The target is single-stranded DNA-binding protein from leotiomyceta.

Target sequence: MTLVGRLGADPELTDTGKGQVIKYVVGTSYGPKENRQTSWFRVASFAPEGSPQRDLVMGLTKGTLVYLEGDATMRTYEDSDGKKQSSLSLVQTKVEVLKRPQPKEEEIAPEAANA

Starting minibinder: GPEITLEMMREFFRRLSPEDREVFRRVGGRFRERGSPAYEFFNLLEGLPDGEIDEETFAAQLQQLSPEDLALLEAFFNYLRDD

The two are predicted to dock like this:
Amino acid sequence: MTLVGRLGADPELTDTGKGQVIKYVVGTSYGPKENRQTSWFRVASFAPEGSPQRDLVMGLTKGTLVYLEGDATMRTYEDSDGKKQSSLSLVQTKVEVLKRPQPKEEEIAPEAANA
Amino acid sequence: GPEITLEMMREFFRRLSPEDREVFRRVGGRFRERGSPAYEFFNLLEGLPDGEIDEETFAAQLQQLSPEDLALLEAFFNYLRDD
Repeated sequence: MTLVGRLGADPELTDTGKGQVIKYVVGTSYGPKENRQTSWFRVASFAPEGSPQRDLVMGLTKGTLVYLEGDATMRTYEDSDGKKQSSLSLVQTKVEVLKRPQPKEEEIAPEAANA
Repeated sequence: GPEITLEMMREFFRRLSPEDREVFRRVGGRFRERGSPAYEFFNLLEGLPDGEIDEETFAAQLQQLSPEDLALLEAFFNYLRDD
């Protein structure tokens, strides 16, 4: 599955007990401007610590425009009401930064200086 | 929604920044690596805004895009146009 879209939030690193996974969401917009809709895709990256791909994914930020390839998986589960639900998840196979968000708006200083 | 026409694409590319033009070229390269028919459409658009494009060729290539590739192209253009 191939997507172009923007991150909805900064990626989150999670320890699963079997290893680490980085999770993020990518929104793809469609339709006319006055009725623009966005489909959200949950993405998981298993890039190993210390790899270039790991550094790339952890460097993604909210609003970054990416080109994404991933393996789609549909999961069936029961919600709290006992109803069966389906959820789409992508396992990332490739991601590339197309355009980073413009530093704008409220003159908020970048949070890059985490010393 | 709005139909994709050659005139819309020419106007879009006329307003495109050099940075966003480079983003367009990179996305086209990814379609080429994937072997997608969308690469031919991206390659056809490389001549805009100034290039001569045959309207019948434009329409034919647009109609040959898979629903997935068309949605991906629409998302790409929407993000660049809206940024």

All structures and binding outcomes here are computational predictions, and none has been measured.

## Y79A

What does Y79A do in the binder's fifth helix? The starting design has no reliable pose, so Tyr79 has no contacts to assign. The variant ranks far higher and becomes the parent sequence. Ala79 rests against target Leu65 and makes a backbone hydrogen bond to target Arg6, suggesting that a small side chain lets the helix approach closely.

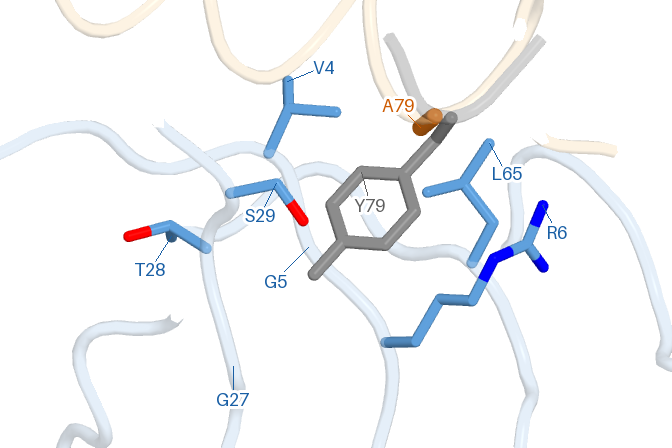
Y79A near target Val4, Arg6 and Leu65, with the old side chain gray, the new one orange and target residues blue. Here and below, any dashes link polar atoms that lie close in one sampled model; the text goes by what most predictions agree on, which may be fewer bonds.

## L72W

How does L72W fare, where helix 5's leucine lies against target Thr2, Leu3 and Val4? Predicted affinity is much lower. Trp72 keeps those neighbors, reaches target Tyr67 and hydrogen-bonds to the Thr2 backbone, but binder Arg26 loses its backbone bond to target Leu98. The bulky ring may shift the binder.

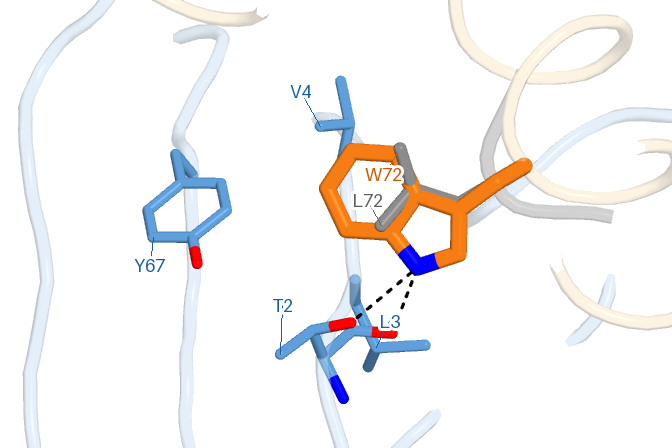
L72W beside target Thr2, Leu3, Val4 and Tyr67.

## A75L/L80A

What follows from A75L/L80A in helix 5, where Ala75 grazes target Val4, Thr28 and Ser29, and Leu80 grazes target Leu65? The pair is computed to be highly unfavorable. No dependable pose remains. Leu75 might crowd the target, or Ala80 might weaken the binder's own packing.

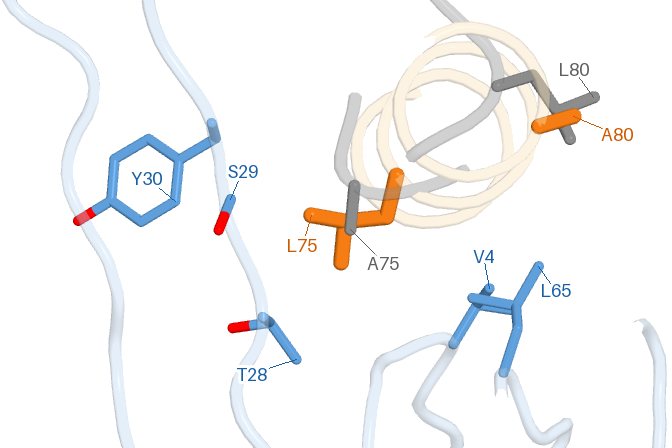
A75L/L80A with target Val4, Thr28, Ser29 and Leu65.

## D83P

What about D83P, at the terminal residue that forms salt bridges with target Arg6 and Lys99? This variant ranks lower. Pro83 only brushes Arg6, so this basic patch probably favors an acidic side chain.

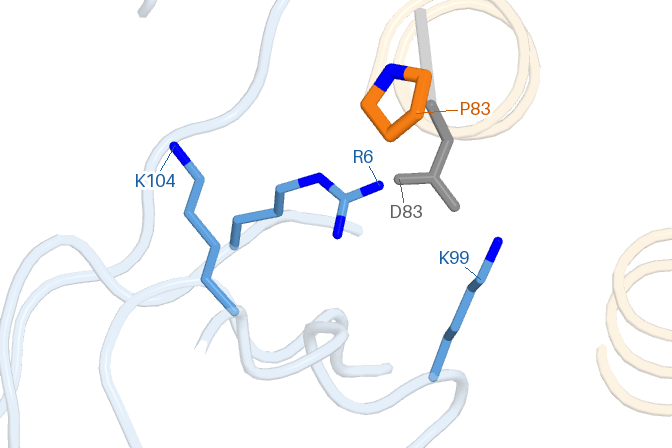
D83P near target Arg6, Lys99 and Lys104.

## R26L/D82E

How does R26L/D82E compare? In helix 2, Arg26 pairs with target Glu96, hydrogen-bonds to the Val97 and Leu98 backbone and leans on Leu98, while helix 5's Asp82 pairs with target Arg36. The variant is far inferior by the score. Leu26 retains only a light touch on Leu98, Glu82 switches to target Arg6, and binder Phe76 leaves target Val4. Losing arginine's polar bonds is a plausible cause, though either mutation could contribute.

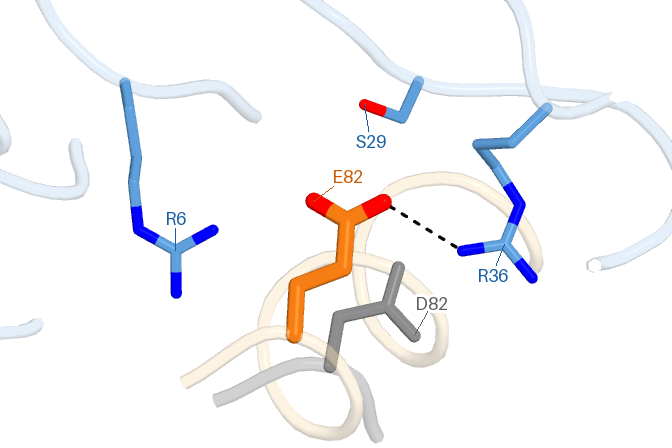
D82E with target Arg6, Ser29 and Arg36.

## E33I

What happens with E33I, given that helix 2's Glu33 forms a salt bridge with target Lys94? The mutation is predicted to be deleterious. Ile33 makes no lasting target contact, and the missing charge pair likely accounts for the drop.

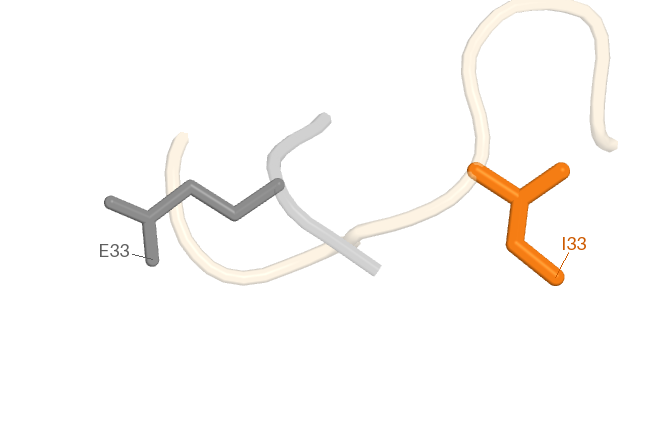
E33I, with the old binder laid onto the new pose and no target residue close enough to draw.

## D20N/D82H

Where does D20N/D82H rank, when helix 2's Asp20 pairs with target Lys99 and Asp82 with target Arg36? It falls far below the parent sequence. Asn20 still hydrogen-bonds to Lys99, but His82 finds no steady partner. Binder Asn78 also leaves Arg36, and binder Asp83 loses its salt bridges. Together, the mutations appear to weaken the attraction to the target's basic residues.

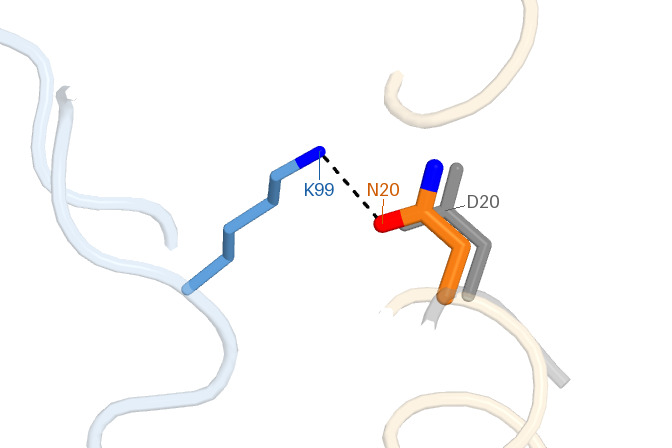
D20N beside target Lys99.

## R26E/E74Y

What does R26E/E74Y bring? Arg26 engages target Glu96 through Leu98, while helix 5's Glu74 sits against target Tyr30 and hydrogen-bonds to the Gly31 backbone. Predicted affinity drops sharply. Glu26 merely skims Val97 and Leu98, and Tyr74 contacts Tyr30 and Gly31 without the hydrogen bond. Binder Ala75 and Asn78 gain contacts, while Phe76 loses target Val4. Repulsion between Glu26 and target Glu96 may contribute.

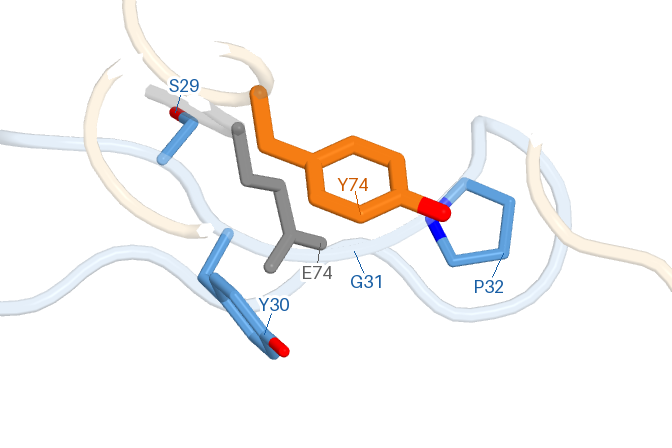
E74Y near target Ser29, Tyr30, Gly31 and Pro32.

## E74H

How does E74H alone affect the site at target Tyr30 and Gly31? It is computed to be unfavorable. His74 only grazes target Ser29, and binder Asp83 loses its salt bridge to target Arg6. Like tyrosine, histidine misses the Gly31 bond, for which glutamate's flexible reach seems better suited.

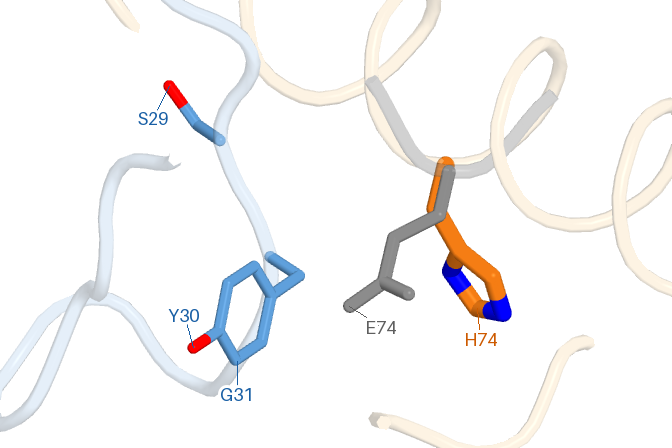
E74H with target Ser29, Tyr30 and Gly31.

## R30I/L80D

What comes of R30I/L80D? Helix 2's Arg30 lies against target Tyr67 and pairs with Glu96, close to the like-charged Lys94, while Leu80 lightly contacts target Leu65. The combination is predicted to be strongly deleterious. The pose becomes uncertain, so the cause could be the lost salt bridge, a charge at a hydrophobic position, or both.

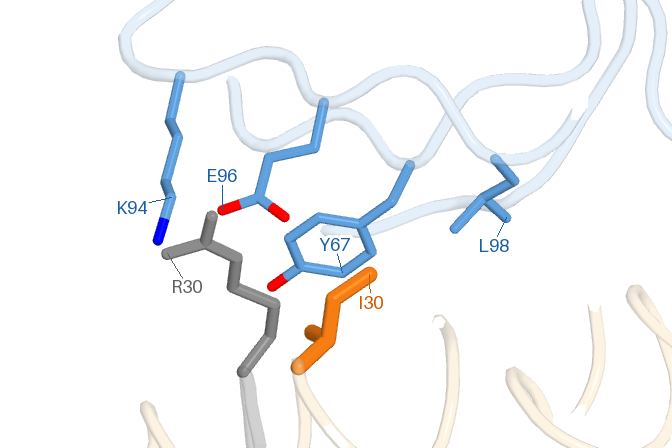
R30I among target Tyr67, Lys94, Glu96 and Leu98.

## V23I/R34Y

How does V23I/R34Y do in helix 2, where Val23 rests on target Leu98 and Arg34 skims target Thr2, Tyr67 and Glu69? The variant is inferior by the score. Ile23 extends to target Lys99, and Tyr34 meets Glu69 and hydrogen-bonds to target Lys94. Binder Arg26, however, loses its bond to the Leu98 backbone, which may outweigh these gains.

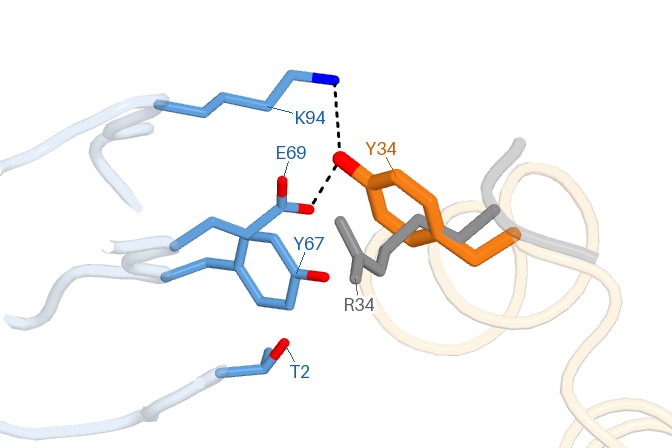
R34Y with target Thr2, Tyr67, Glu69 and Lys94.

## R34S

What is the effect of R34S, at that same light contact with target Thr2, Tyr67 and Glu69? Predicted affinity is lower. Ser34 still brushes Tyr67 and Glu69, and binder Phe31 gains contact with Tyr67. The contacts explain little, though both serine and tyrosine remove a positive charge near Glu69.

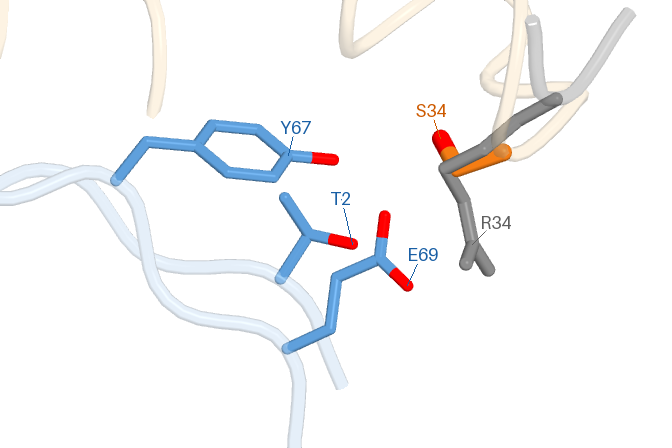
R34S near target Thr2, Tyr67 and Glu69.

## L72A/A75S

How does L72A/A75S fare, with Leu72 against target Thr2 through Val4, and Ala75 just reaching target Val4, Thr28 and Ser29? The pair is predicted to be beneficial and becomes the parent sequence. Ala72 only grazes Thr2 and Val4, but Ser75 hydrogen-bonds to the Val4 and Ser29 backbone and sits against Thr28. Binder Glu68 now contacts target Met1 and hydrogen-bonds to Thr2. Small side chains may let the helix settle closer, consistent with the Trp72 and Leu75 variants, though neither mutation is tested alone.

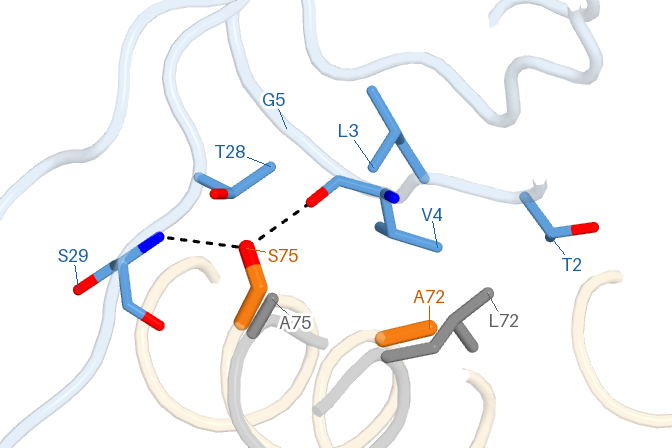
L72A/A75S along target Thr2, Val4, Thr28 and Ser29.

## R34S/E74H

What does R34S/E74H do in this background, where Arg34 skims target Thr2, Tyr67 and Glu69, and Glu74 engages target Tyr30 and Gly31? It ranks lower, as each mutation did separately. Ser34 stays lightly on Tyr67 and Glu69, and His74 keeps Tyr30 but lacks the Gly31 bond. Binder Phe31 gains contact with Thr2 while Glu68 loses its side-chain hold there, so lost hydrogen bonds may again matter.

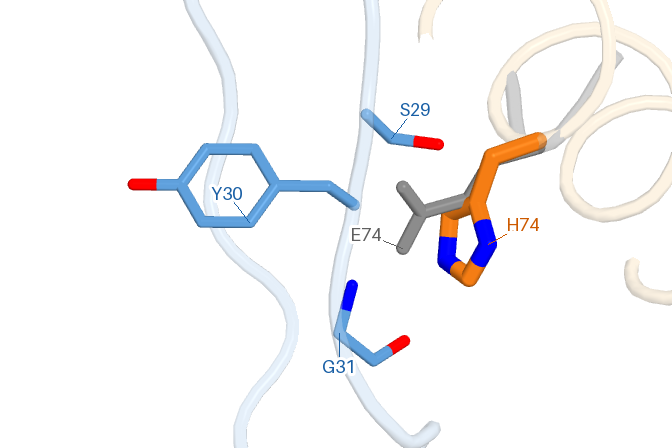
E74H beside target Ser29, Tyr30 and Gly31.

## L80F

What about L80F, where the leucine lightly contacts target Leu65 and Lys99? The mutation is computed to be very unfavorable. Phe80 presses more fully against both, so the contacts do not explain the result. With the alanine and aspartate variants, it suggests that leucine's particular shape matters, perhaps within the binder's fold.

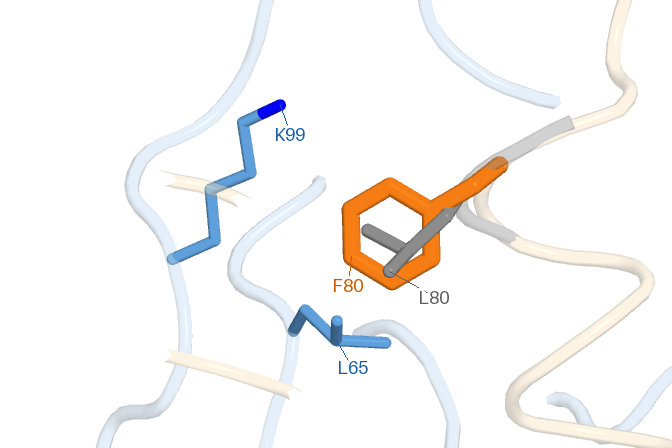
L80F next to target Leu65 and Lys99.

## F31L/E56A

What happens with F31L/E56A, in helices 2 and 4, where neither residue steadily contacts the target? The variant ranks lower. The new residues also lack steady contacts, yet binder Glu68 loses a hydrogen bond to target Thr2. Any effect is probably indirect.

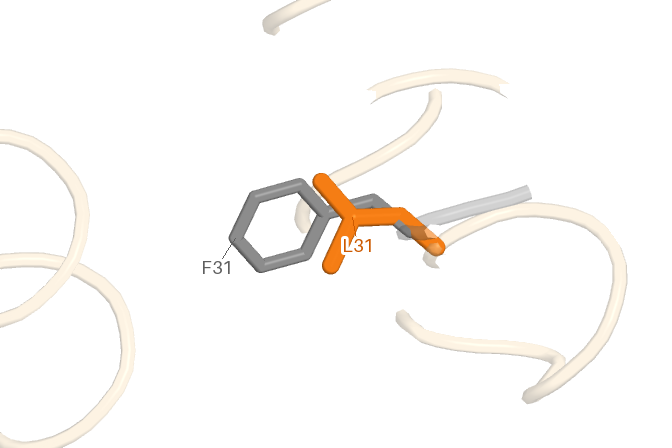
F31L, with no target residue close enough to draw.

## What the target favors

The best design carries L72A/A75S/Y79A, ranks far above the start and has a confidently predicted interface.

Final sequence: GPEITLEMMREFFRRLSPEDREVFRRVGGRFRERGSPAYEFFNLLEGLPDGEIDEETFAAQLQQLSPEDLAALESFFNALRDD

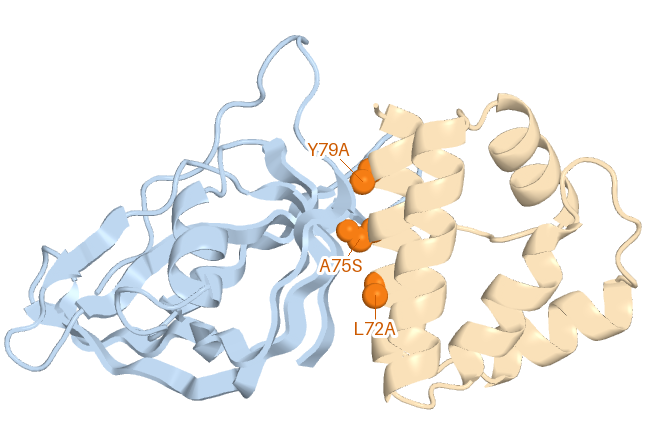
The final complex, with the target pale blue, the binder pale orange and side chains that differ from the start as orange spheres.

The predictions favor small side chains where helix 5 crosses the target's strands: alanine at binder positions 72 and 79, and serine at 75 to bond with the backbone. Around them, binder Phe76 covers target Val4, while Glu68, Glu74 and Asn78 hydrogen-bond to target Thr2, Gly31 and Ser29, respectively.

On helix 2, they favor arginines at 26 and 30 facing target Glu96, with compact hydrophobic Val23 and Val27 against target Leu98. Binder Asp20 and Asp83 complement target Lys99, and Asp82 complements target Arg36. Binder Glu33, Arg34 and Leu80 also appear worth keeping, despite little direct contact in the final model.

The predictions disfavor bulk at 72 and 79, rings at 74 and 80, and removing the charges that complement the target. Extra contact alone is a poor guide, especially when it costs a backbone hydrogen bond.